The surface this binder covers is mostly helical, with an adjoining loop and the tip of the N-terminus, and it mixes charged side chains with serines and a few hydrophobic residues. It belongs to the UPF0122 protein GX816_03985 from Erysipelotrichia.

Target sequence: MKDNLALTKKYSELLDYYGSLLTISQKQIMSDYYLLDLSLSEISDNLKISRSAVLDTIRKASSKLESFETKMRLIEHFKSSKEKHDGMALSAIKELEGKVKNGI

The binder is a nanobody of 118 residues, numbered sequentially rather than by an antibody scheme.

Starting sequence: QVKLEESGGGLVQAGGSLRLSCAASGSTSSILVVGWFRQAPGKEREFVADIEWSGGYTYYADSVKGRFTIYRDNYKNTVYLQMNSLKPEDTAVYYCNAIDLNAEDQYWGQGTQVTVSS

All structures and binding changes here are computed predictions, not measurements.

At the start, the binder's CDR2 meets the target from Ile49 to Ser52, its framework faces target Asp56 and Lys60, and CDR3 reaches target Met1, Leu40, Leu55 and Arg59. Each candidate is made from the best design so far, the parent, and compared with it.

D50S, in CDR2, leaves the nanobody a weaker binder in the prediction. The parent's Asp50 hydrogen-bonds to target Ser50 and Ser52, whereas the candidate cannot be placed reliably on the target. Serine may be too short to replace a carboxylate that accepts bonds from both. Asp50 stays.

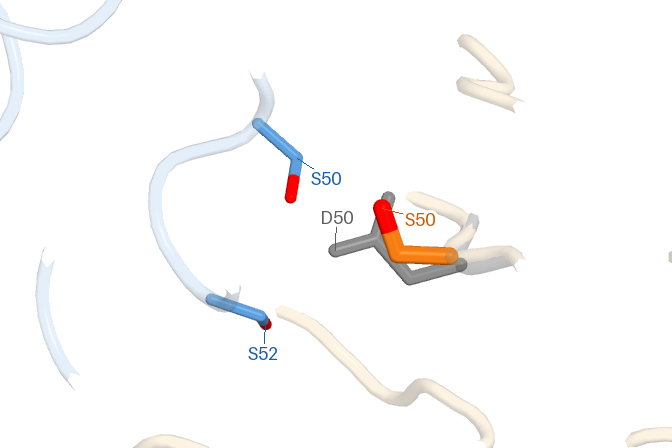
D50S overlaid on the parent's pose, with the old side chain gray, the new one orange, and target Ser50 and Ser52 blue. These views use one predicted model apiece and draw its polar contacts as dashes; the text follows the consensus of the predictions, so the two can differ.

Modelling I99V, in CDR3, suggests better binding. Ile99 rests against target Ser52 and Leu55; valine, one carbon smaller, keeps only Ser52. Further along the loop, binder Glu104 gains packing against target Tyr33, while binder Ala103 leaves target Leu40. The smaller residue may let CDR3 settle more favorably. This candidate becomes the parent.

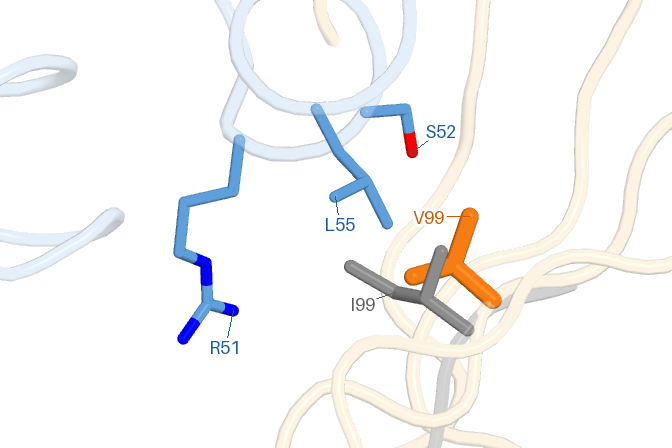
I99V with target Arg51, Ser52 and Leu55.

The short version for Y59F in CDR2 together with D105E in CDR3: better predicted binding. Phe59 lies against target Ile49 and Ser50, as the tyrosine did. Asp105 grazes target Leu55 and Arg59, and Glu105 grazes only Leu55. Binder Gln106 gains a hydrogen bond to target Asp56, which may help, but this candidate cannot separate the two mutations. Both are carried forward.

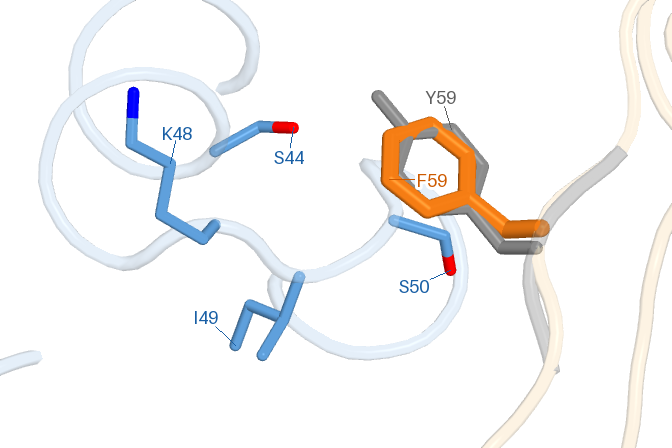
Y59F with target Ser44, Lys48, Ile49 and Ser50.

V33L, in CDR1, is a probable improvement in the model. Valine only brushes target Arg51 and Ser52, while the longer leucine packs against Arg51, and binder Glu104 picks up target Met1. Arginine has a hydrocarbon stem beneath its charged tip, which plausibly suits a nonpolar neighbor able to reach it. Leu33 joins the parent.

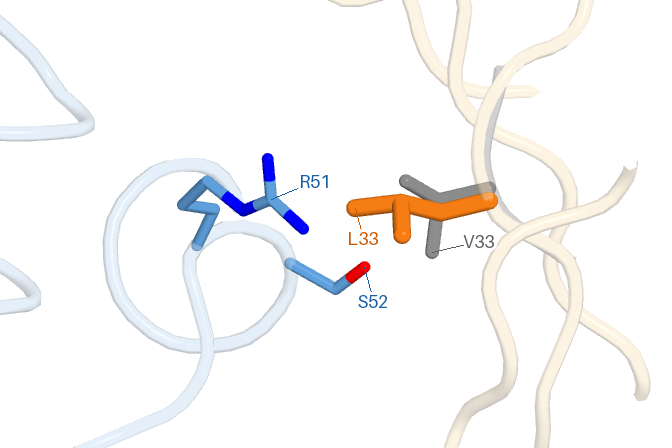
V33L with target Arg51 and Ser52.

L33P is predicted to leave a weaker binder. Proline gives up the packing on target Arg51 and merely skims Ser52. Binder Phe37 also loses target Ser52, although binder Glu104 gains target Leu55. Proline's short reach and constrained backbone could both contribute, and Leu33 is retained.

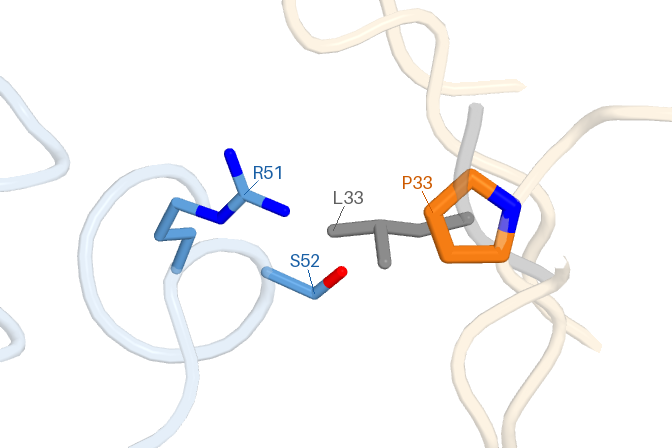
L33P with target Arg51 and Ser52.

Modelling E104D, in CDR3, suggests far poorer binding. Glu104 packs against target Met1, Tyr33 and Leu40, hydrogen-bonds to that tyrosine, and has a backbone hydrogen bond with target Arg59. Aspartate keeps only a faint contact with Arg59, and the binder sits in a different pose. Since the charge is unchanged, side-chain length is the likely issue. The parent keeps Glu104.

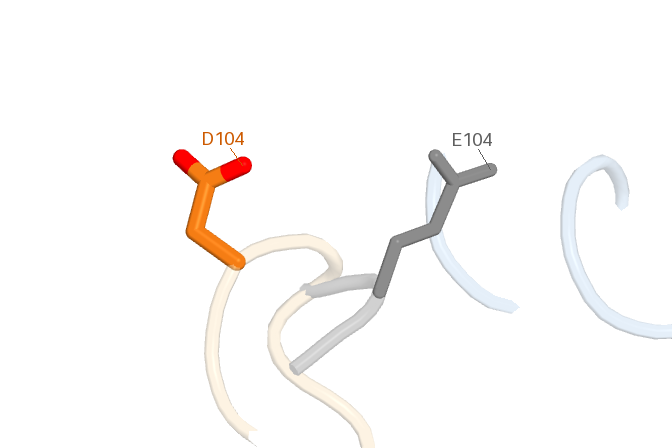
E104D, with the parent overlaid on the candidate's pose and no target residue near enough to draw.

For L32H, in CDR1, the prediction is better binding. Neither leucine nor histidine makes a lasting contact with the target, so the contacts do not explain the gain. His32 is carried forward.

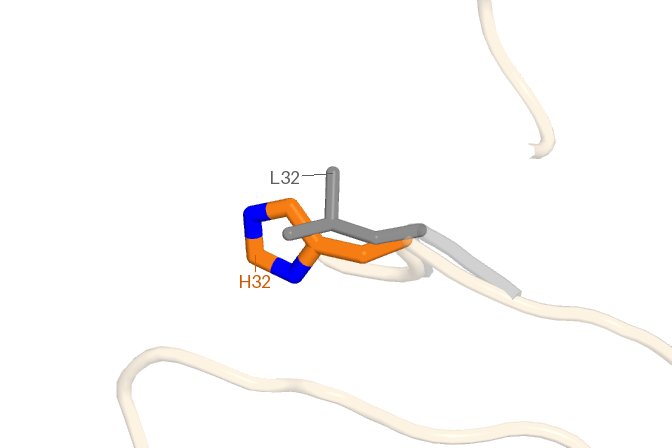
L32H, with no target residue near enough to draw.

Y57M, in CDR2, is computed to be a probable wash. Neither side chain engages the target steadily, and new packing between binder Phe47 and target Ser52 brings no evident benefit. Tyr57 stays.

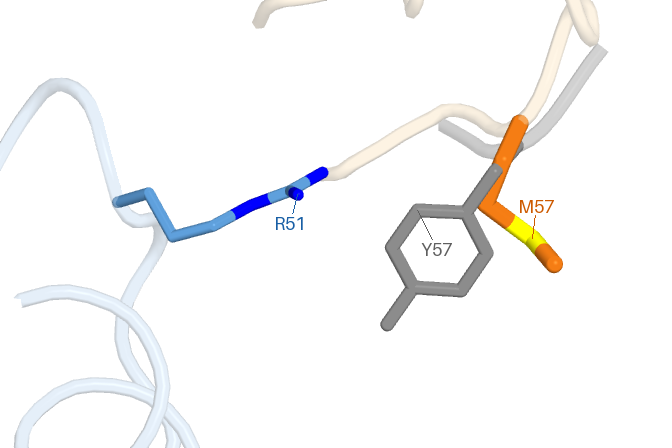
Y57M with target Arg51.

F59Y is expected to leave an about equally good binder. Phe59 lies along target Lys48, Ile49 and Ser50. Tyrosine keeps the packing on the latter two and hydrogen-bonds to the backbone of Lys48 and Ile49, while binder Glu104 loses target Met1. The new bonds may only repay the cost of taking the hydroxyl out of water. Either ring serves, and Phe59 remains.

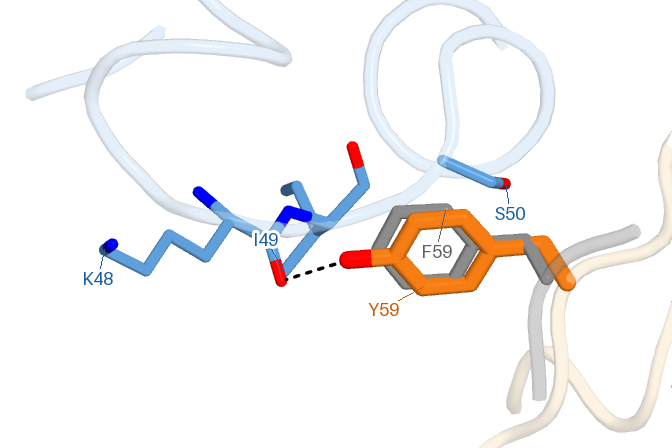
F59Y with target Lys48, Ile49 and Ser50.

The calculation for D50Y points to far poorer binding. Asp50 hydrogen-bonds to target Ser52 in this parent, and with tyrosine no dependable pose emerges. A bulky, neutral ring probably fits badly in a site suited to a small carboxylate. The mutation is dropped.

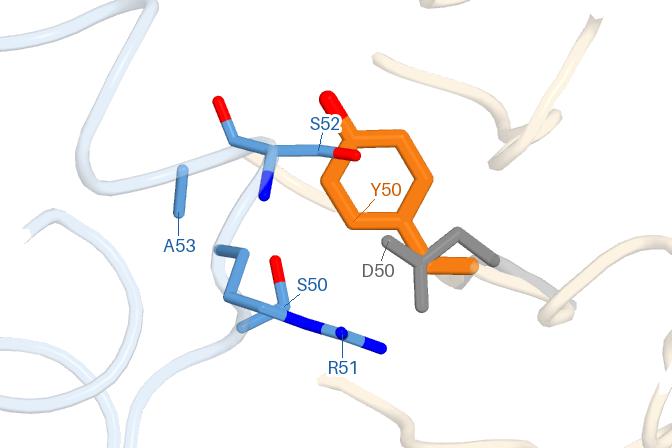
D50Y overlaid on the parent's pose, with target Ser50, Arg51, Ser52 and Ala53.

The short version for L33I: likely no change in predicted binding. Isoleucine packs against target Arg51 just as leucine does. Binder Asp50 gains a hydrogen bond to target Ser50, and binder Glu104 loses target Met1. Both isomers appear to have the reach that valine and proline lack. The parent keeps Leu33.

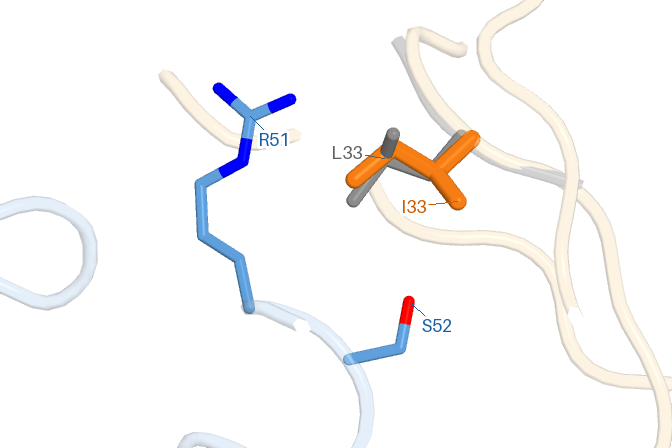
L33I with target Arg51 and Ser52.

N102S, in CDR3, is a probable wash in the model. Asn102 has only a glancing contact with target Met1, and serine has no consistent partner, so there seems to be little to lose. Asn102 stays.

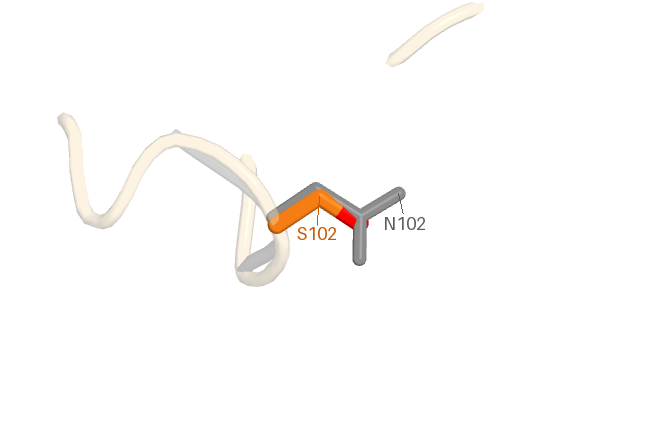
N102S, with no target residue near enough to draw.

F59L leaves a much weaker binder, by prediction. Where Phe59 covers target Lys48, Ile49 and Ser50, the leucine candidate finds no convincing placement. Leucine is hydrophobic too, so what matters is probably the broad, flat ring shared by phenylalanine and tyrosine. Phe59 is retained.

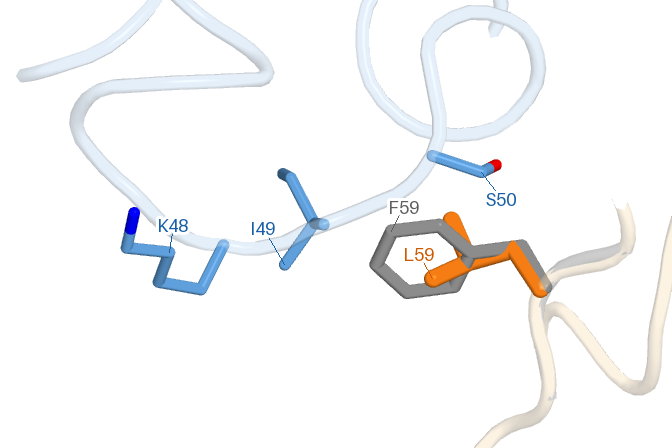
F59L overlaid on the parent's pose, with target Lys48, Ile49 and Ser50.

Modelling D50N suggests far poorer binding. Asp50 bonds to target Ser52, but with asparagine the pose is too uncertain to read contacts from. Asparagine is nearly the same size, yet it is neutral and swaps an acceptor oxygen for a donor group. Alongside the serine and tyrosine results, this implies a need for the carboxylate itself. Asp50 stays.

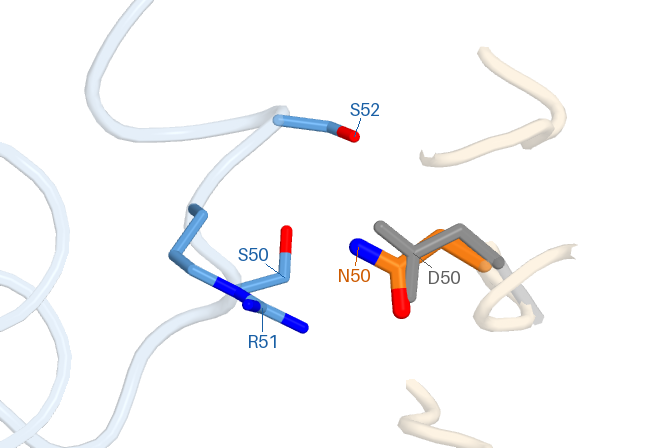
D50N overlaid on the parent's pose, with target Ser50, Arg51 and Ser52.

For L101E together with E104Y, both in CDR3, the prediction is much worse binding. Glu101 keeps leucine's packing on target Arg51 and adds a salt bridge to it. Tyr104 retains packing on target Tyr33 and Leu40 and the backbone bond with Arg59, but trades target Met1 for Lys2 and loses the hydrogen bond to Tyr33. Either mutation could be responsible, and the added salt bridge does not rescue the pair. Neither is kept.

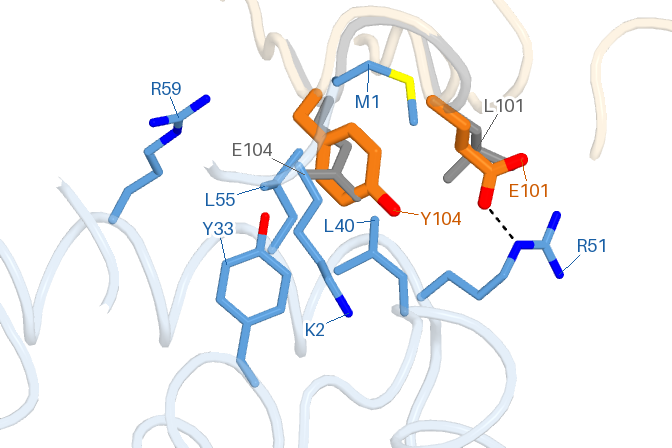
L101E and E104Y with target Met1, Lys2, Tyr33, Leu40, Arg51, Leu55 and Arg59.

L101Q is computed to be a large impairment. Leu101 leans on target Arg51, whereas glutamine holds no stable contact. Binder Glu44 loses its salt bridge to target Lys64, binder Val99 leaves target Ser52, and binder Arg45 comes near the like charge of target Lys60. New contacts from binder Phe47 and Asp50 to target Ser52 do not compensate. A nonpolar residue here may help seat the whole interface, a reading that also fits the Glu101 candidate. Leu101 stays.

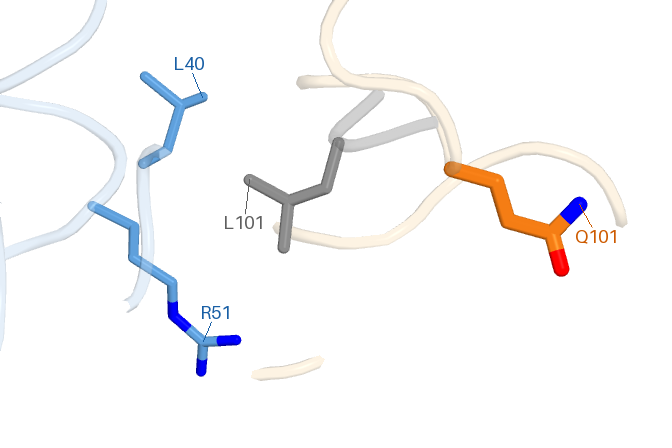
L101Q with target Leu40 and Arg51.

The best design overall carries L32H, V33L, Y59F, I99V and D105E. It is predicted to bind far better than the start, with moderate confidence in the modelled interface.

Final sequence: QVKLEESGGGLVQAGGSLRLSCAASGSTSSIHLVGWFRQAPGKEREFVADIEWSGGYTFYADSVKGRFTIYRDNYKNTVYLQMNSLKPEDTAVYYCNAVDLNAEEQYWGQGTQVTVSS

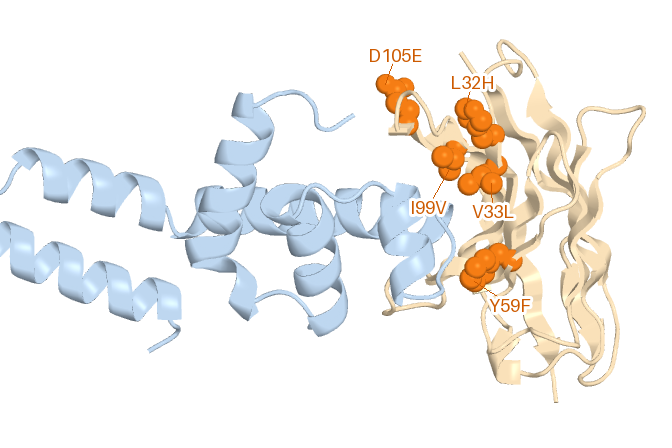
The final complex, with the target pale blue, the binder pale orange and side chains that differ from the start as orange spheres.

The predictions favor a binder that surrounds the target stretch from Lys48 to Ser52. That means aspartate at binder position 50, facing the serines, and an aromatic ring at 59, lying along the loop. Target Arg51 is best met by leucine or isoleucine at binder position 33 and leucine at 101, while binder Glu52 pairs with its charge. In CDR3, valine is preferred to isoleucine at 99, and glutamate at 104 reaches target Tyr33 and Leu40. Histidine is favored at binder position 32 for no visible reason.

The framework completes the modelled interface, although no mutation tests it: binder Phe37, Phe47 and Trp108 supply packing, binder Glu44 pairs with target Lys60 and Lys64, and binder Arg45 with target Asp56. Binder positions 57 and 102 each tolerate the one substitution tried. The predictions argue against replacing Asp50, removing the ring at 59, shortening Glu104, placing proline at 33 or making position 101 polar.